# Mutating a minibinder against ferrous iron transport protein A

The target is ferrous iron transport protein A from Pseudomonadota: MKTTLKEFAVGDNGRVLGFQGGGGTYRRKLLSMGITPGVALEVVRVAPLGDPVEIRVRGTSVSLRRDEAAVLEVERI

The starting minibinder: DIILKIIEIIYKIFKKGGKKKVKKAVIRLVKKYKKKNPNATSAEILAVFADVRQEFKKENPGEDPDEIQRFRELVMDTIYNFLEENQ

Every structure and binding outcome here is a computed prediction, not a measurement.

## Design 1: L74V and D77E

Problem: Which way, if any, does predicted binding move with L74V and D77E?

Solution: Neither way, so the starting sequence remains the parent. On binder helix 4, Glu77 keeps Asp77's salt bridge to target Arg27 and adds one to Arg28. Meanwhile, Val74 loses leucine's faint touch on target Arg28, and binder Glu73 leaves target Lys29.

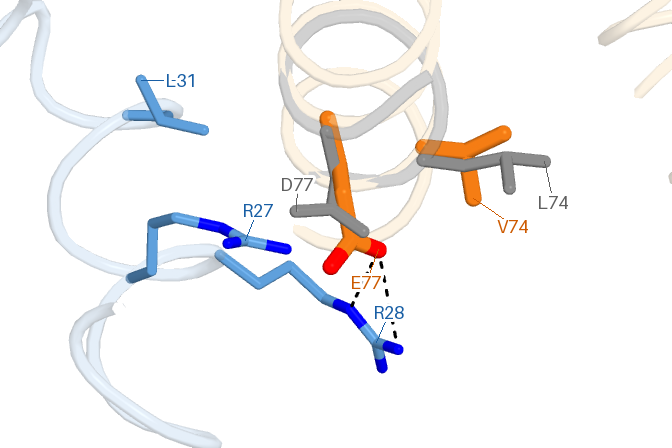
D77E and L74V beside target Arg27, Arg28 and Leu31, with old side chains gray, new ones orange and target residues blue. The close-ups each come from a single predicted structure, whose polar contacts are dashed; a bond that most other predictions lack is treated as absent in the text.

## Design 2: D51E and R72F

Problem: True or false: D51E with R72F is predicted to cost binding?

Solution: False; predicted binding improves, and this becomes the parent. On binder helix 3, the longer Glu51 keeps the salt bridge to target Arg58, while Gln54 gains a hydrogen bond to that arginine's backbone. On helix 4, Phe72 only grazes target Ser32, and binder positions 69 and 72 lose their hydrogen bonds to it. Neither mutation can be credited alone.

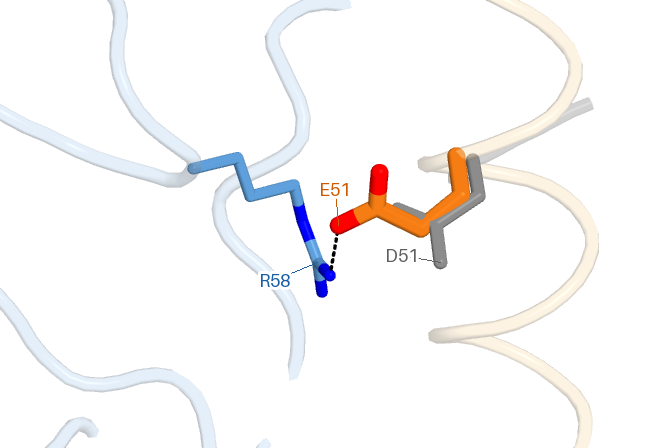
D51E beside target Arg58.

## Design 3: D77M

Problem: What does D77M do to the modelled strength of the complex?

Solution: It weakens the modelled complex. The parent's Asp77 pairs with target Arg27 and Arg28, whereas neutral methionine only rests against Arg28. Binder Asn81 also loses its hydrogen bond to target Arg27. The missing charge is the likely cause.

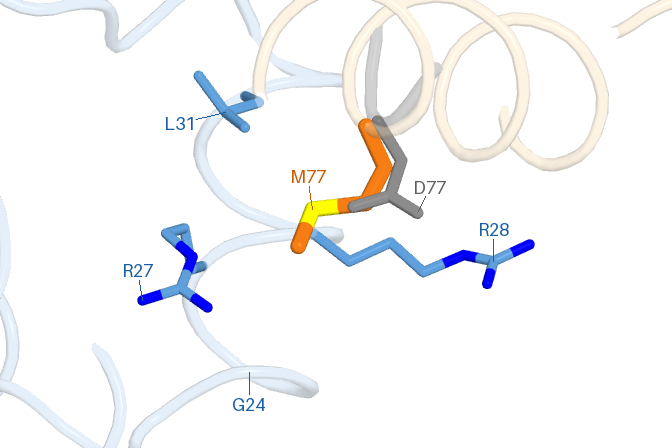
D77M beside target Arg27, Arg28 and Leu31.

## Design 4: M76Y

Problem: Does predicted binding rise after M76Y?

Solution: No, it falls sharply. Met76, on binder helix 4, lies against target Leu31, and the variant cannot be placed reliably. A rigid aromatic ring may not fit where flexible methionine does.

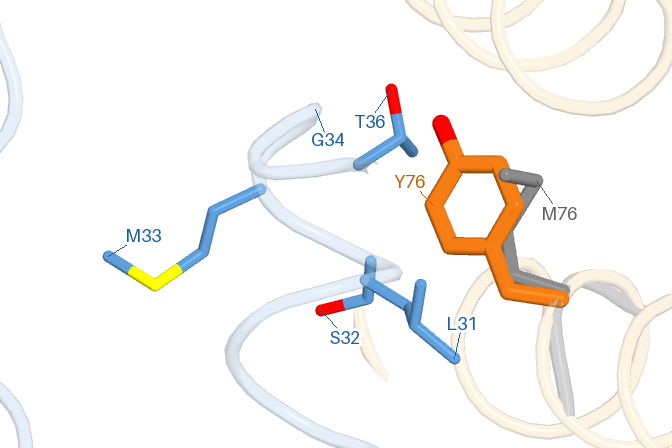
M76Y overlaid on the parent's pose, near target Leu31, Ser32 and Met33.

## Design 5: E73D

Problem: Would E73D be expected to mature affinity?

Solution: No, predicted affinity erodes badly. Glu73, on binder helix 4, nestles against target Arg28, Lys29 and Ser32; with aspartate, the binding mode is uncertain. The charge is unchanged, so glutamate's extra reach probably matters.

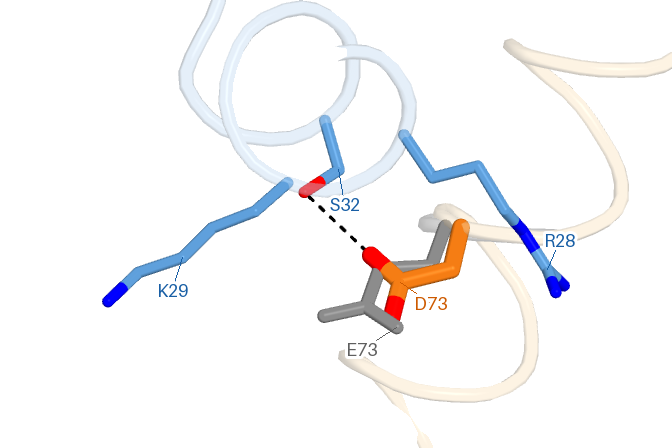
E73D beside target Arg28, Lys29 and Ser32.

## Design 6: E51W and Y80E

Problem: In which direction, if any, do E51W and Y80E shift predicted binding?

Solution: Steeply downward, leaving no dependable model of the complex. The parent's Glu51 pairs with target Arg58, and its Tyr80, on helix 4, covers target Phe19, Arg27 and Leu31. Removing that salt bridge or putting a charge on this largely hydrophobic patch could each be responsible.

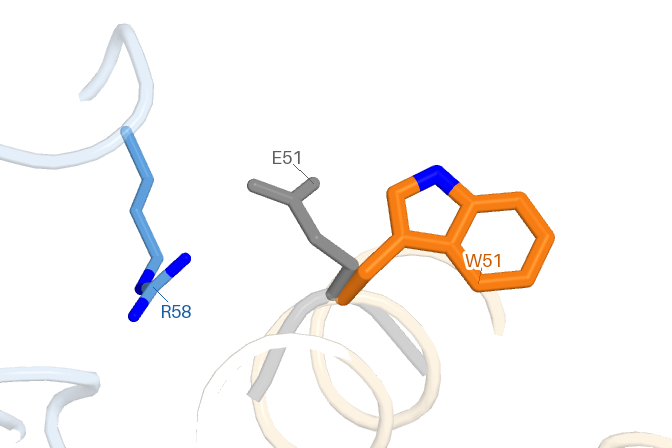
E51W overlaid on the parent's pose, near target Arg58.

## Design 7: A50W and R53N

Problem: True or false: A50W with R53N would cost some predicted binding?

Solution: False; it holds about level, and the parent stays. On binder helix 3, Asn53 drops arginine's hydrogen bond to the target's Ser32 backbone. Trp50 supplies one instead, keeps alanine's contact with target Arg58 and reaches Met33 and Gly34. Among other shifts, binder Glu51 and Gln54 lose their bonds to target Arg58, so gains and losses may cancel.

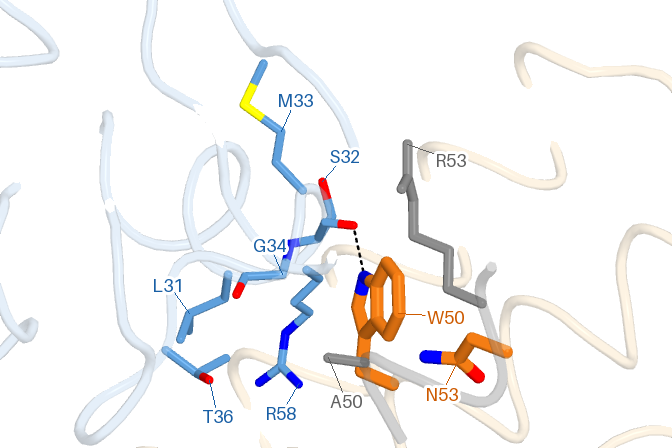
A50W and R53N beside target Ser32, Met33, Gly34 and Arg58.

## Design 8: A47S and Q54V

Problem: How do A47S and Q54V affect the complex's computed strength?

Solution: Not notably. On binder helix 3, Ala47 only skims target Thr36 and Arg58, while serine hydrogen-bonds to Arg58. Val54 gives up glutamine's bond to the same residue's backbone, possibly making an even trade.

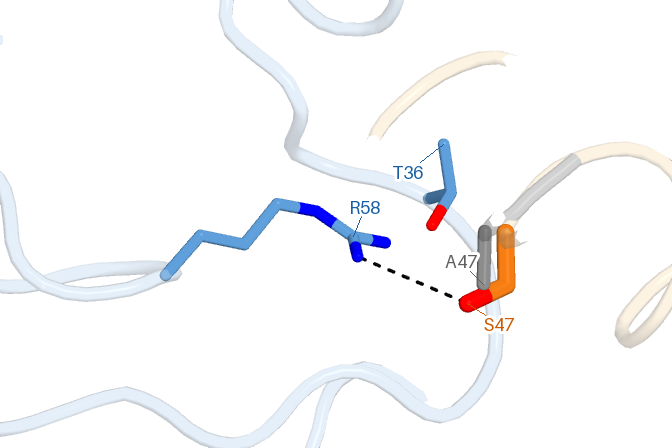
A47S beside target Thr36 and Arg58.

## Design 9: D77Q

Problem: Does D77Q raise predicted binding?

Solution: No, it lowers it. Binder Gln77 still touches target Arg28, but the salt bridges to Arg27 and Arg28 disappear. Polarity without charge seems insufficient here.

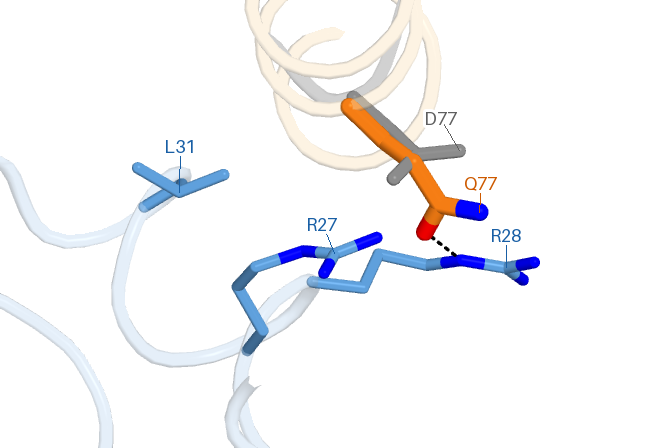
D77Q beside target Arg27, Arg28 and Leu31.

## Design 10: Y80I

Problem: Is Y80I predicted to be an affinity-maturing mutation?

Solution: No, predicted affinity drops heavily, and no trustworthy pose emerges. Isoleucine is hydrophobic, but probably too short to span target Phe19, Arg27 and Leu31 as the binder's Tyr80 ring does.

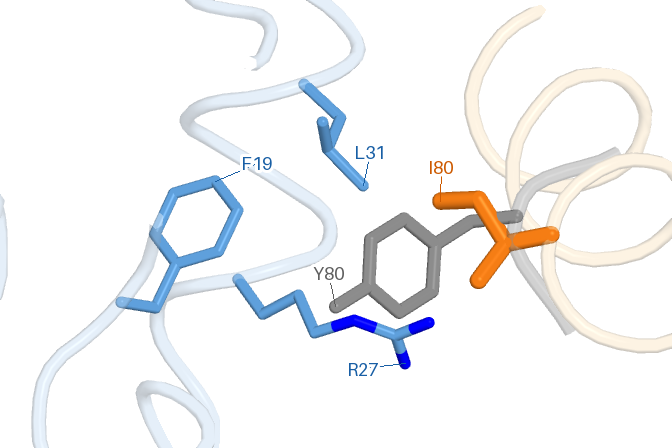
Y80I beside target Phe19, Arg27 and Leu31.

## Design 11: R53L

Problem: Which way, if any, does R53L move predicted binding?

Solution: Upward, and this becomes the parent. Binder Arg53 touches target Ser32 and hydrogen-bonds to its backbone. Leu53 makes no lasting target contact, but binder Phe72 now settles against that serine. Leucine may help neighbouring side chains pack, or shedding a positive charge may suit this arginine-rich site, though the contacts establish neither.

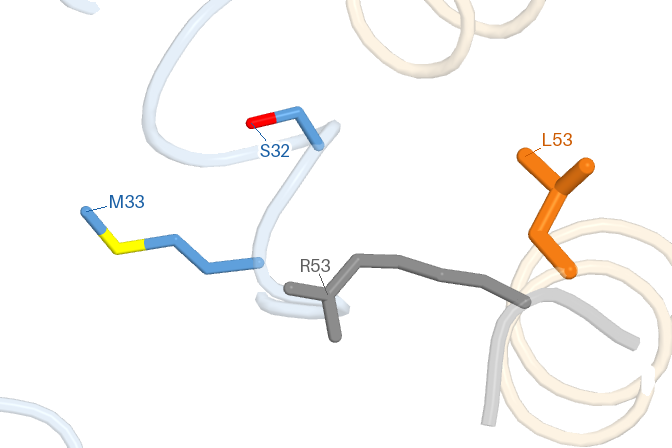
R53L beside target Ser32 and Met33.

## Design 12: Q54Y and D77Y

Problem: True or false: Q54Y with D77Y is expected to cost binding?

Solution: True, and the predicted loss is large, with no reliable bound arrangement. Bulky rings replace binder Gln54, which bonds to the target's Arg58 backbone, and binder Asp77, which pairs with target Arg27 and Arg28. Losing the acid probably contributes, as in designs 3 and 9, but Tyr54's share is unknown.

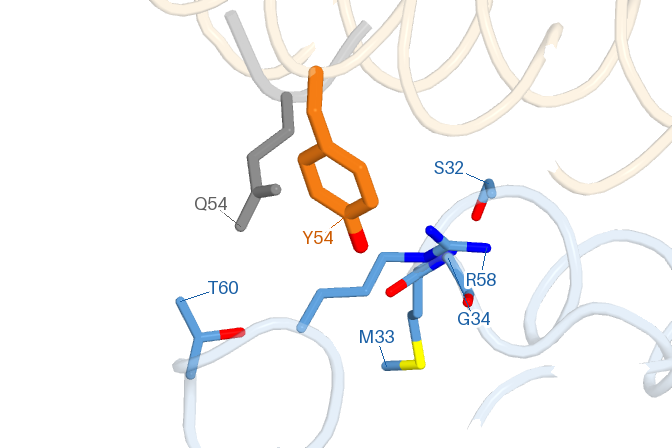
Q54Y beside target Ser32, Arg58 and Thr60.

## Design 13: V52A

Problem: What does V52A do to the predicted strength of the complex?

Solution: Nothing notable, and the parent stays. Neither valine nor alanine at this spot on binder helix 3 consistently touches the target.

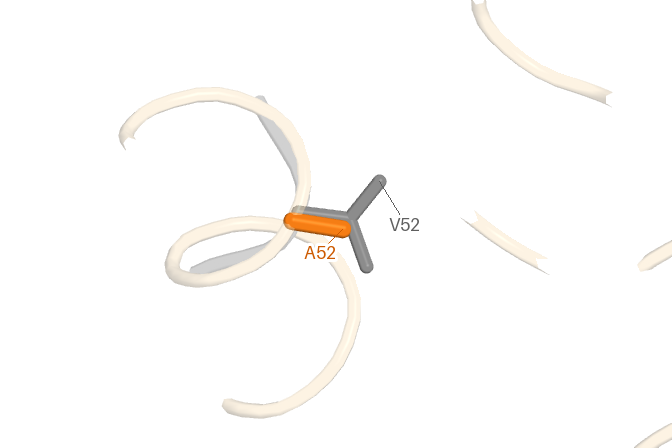
V52A, with no target residue close enough to draw.

## Design 14: Q54W and Y80Q

Problem: Does computed binding rise after Q54W and Y80Q?

Solution: No, it falls a long way, and the binder's placement becomes uncertain. The parent's Gln54 bonds to the target's Arg58 backbone, and its Tyr80 covers target Phe19, Arg27 and Leu31. Losing that ring could suffice, judging by design 10, though tryptophan's bulk may also hurt.

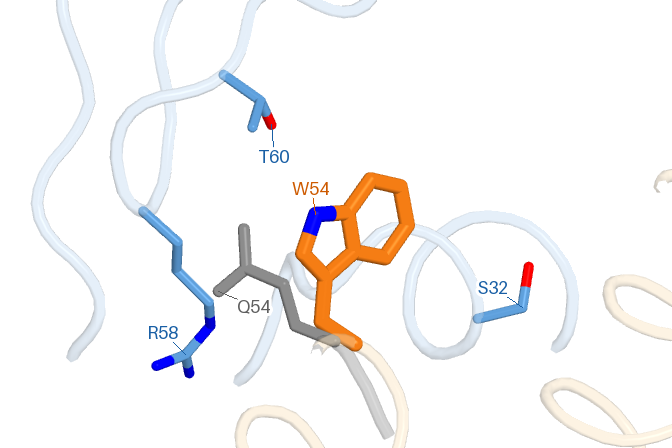
Q54W overlaid on the parent's pose, near target Ser32, Arg58 and Thr60.

## Design 15: A47S

Problem: Would A47S alone be expected to mature affinity?

Solution: No, predicted affinity stays flat. Binder Ser47 again replaces alanine's glancing contacts with a hydrogen bond to target Arg58. That bond may merely repay the cost of displacing water.

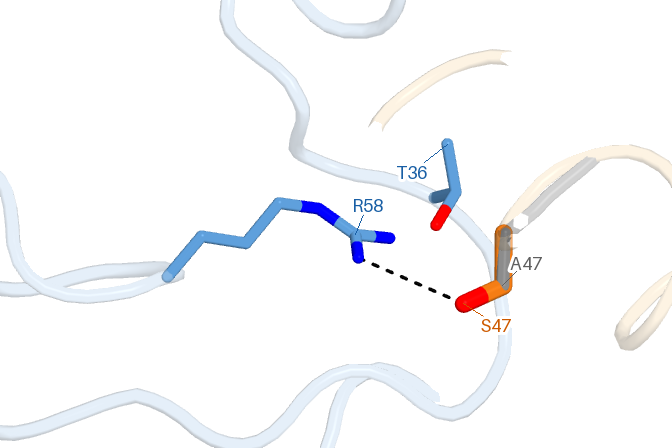
A47S beside target Thr36 and Arg58.

## Design 16: E51Y

Problem: In which direction, if any, does E51Y take predicted binding?

Solution: Downward. Binder Tyr51 forms no steady contact in place of glutamate's salt bridge to target Arg58, and binder Ala43 slips off target Pro37. An acid appears to suit position 51 better than a ring.

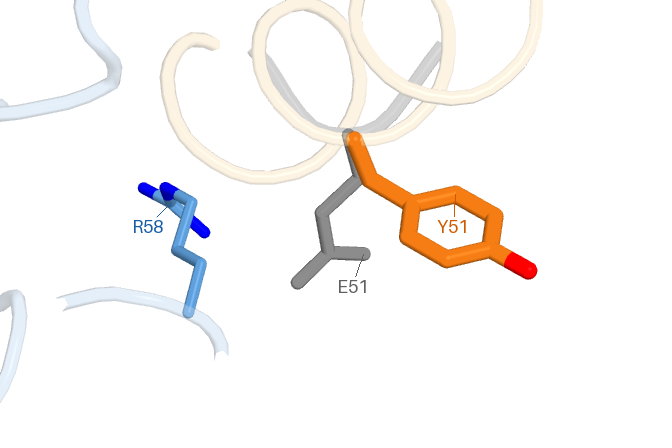
E51Y beside target Arg58.

## Design 17: A43Y

Problem: True or false: A43Y would cost some predicted binding?

Solution: True, so the parent stays. On binder helix 3, Tyr43 touches target Pro37 as alanine does, but binder Leu46 loses that proline and Gln54 loses its bond to the target's Arg58 backbone. The larger side chain may nudge the helix away.

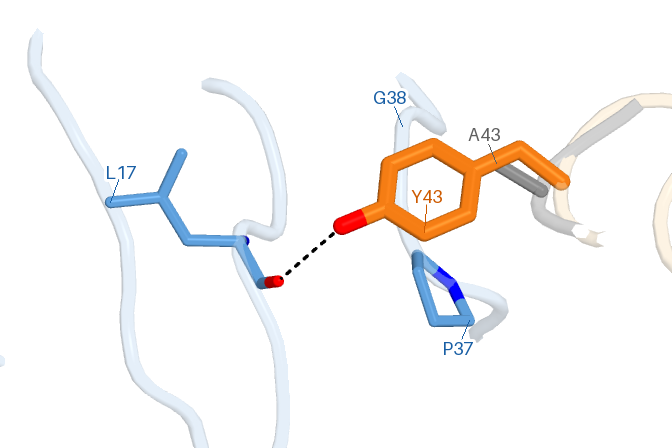
A43Y beside target Leu17, Pro37 and Gly38.

## What this target wants

The best design carries D51E, R72F and R53L, and is predicted to bind far better than the start, with a confidently modelled interface.

Its sequence: DIILKIIEIIYKIFKKGGKKKVKKAVIRLVKKYKKKNPNATSAEILAVFAEVLQEFKKENPGEDPDEIQRFFELVMDTIYNFLEENQ

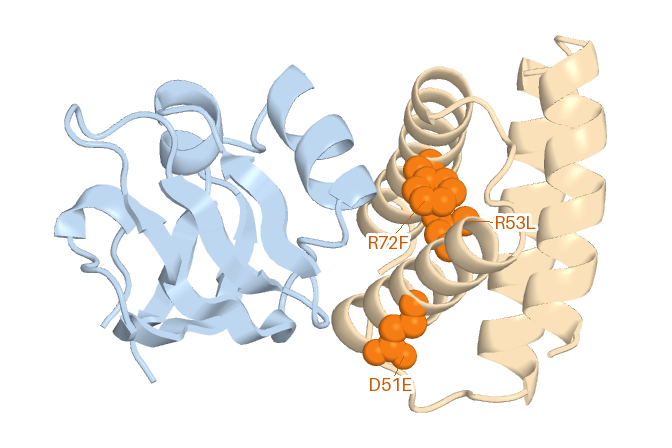
The final complex, with the target pale blue, the binder pale orange and side chains that differ from the start as orange spheres.

On binder helix 4, the predictions favor flexible Met76 against target Leu31 and aromatic Tyr80 across target Phe19, Arg27 and Leu31. They also favor two acids: a full-length glutamate at 73 to reach target Arg28, Lys29 and Ser32, and aspartate, or probably glutamate, at 77 to pair with target Arg27 and Arg28.

On binder helix 3, they favor an acid at 51 facing target Arg58, a small residue at 43 beside target Pro37, and leucine over arginine at 53. Binder Phe72 ends up against target Ser32, though its own contribution is never isolated.

The predictions argue against neutralizing binder positions 51 or 77, shortening Glu73, replacing the Tyr80 ring, or putting tyrosine at 43 or 76. An extra hydrogen bond, like that from binder Ser47, does not by itself ensure better predicted binding.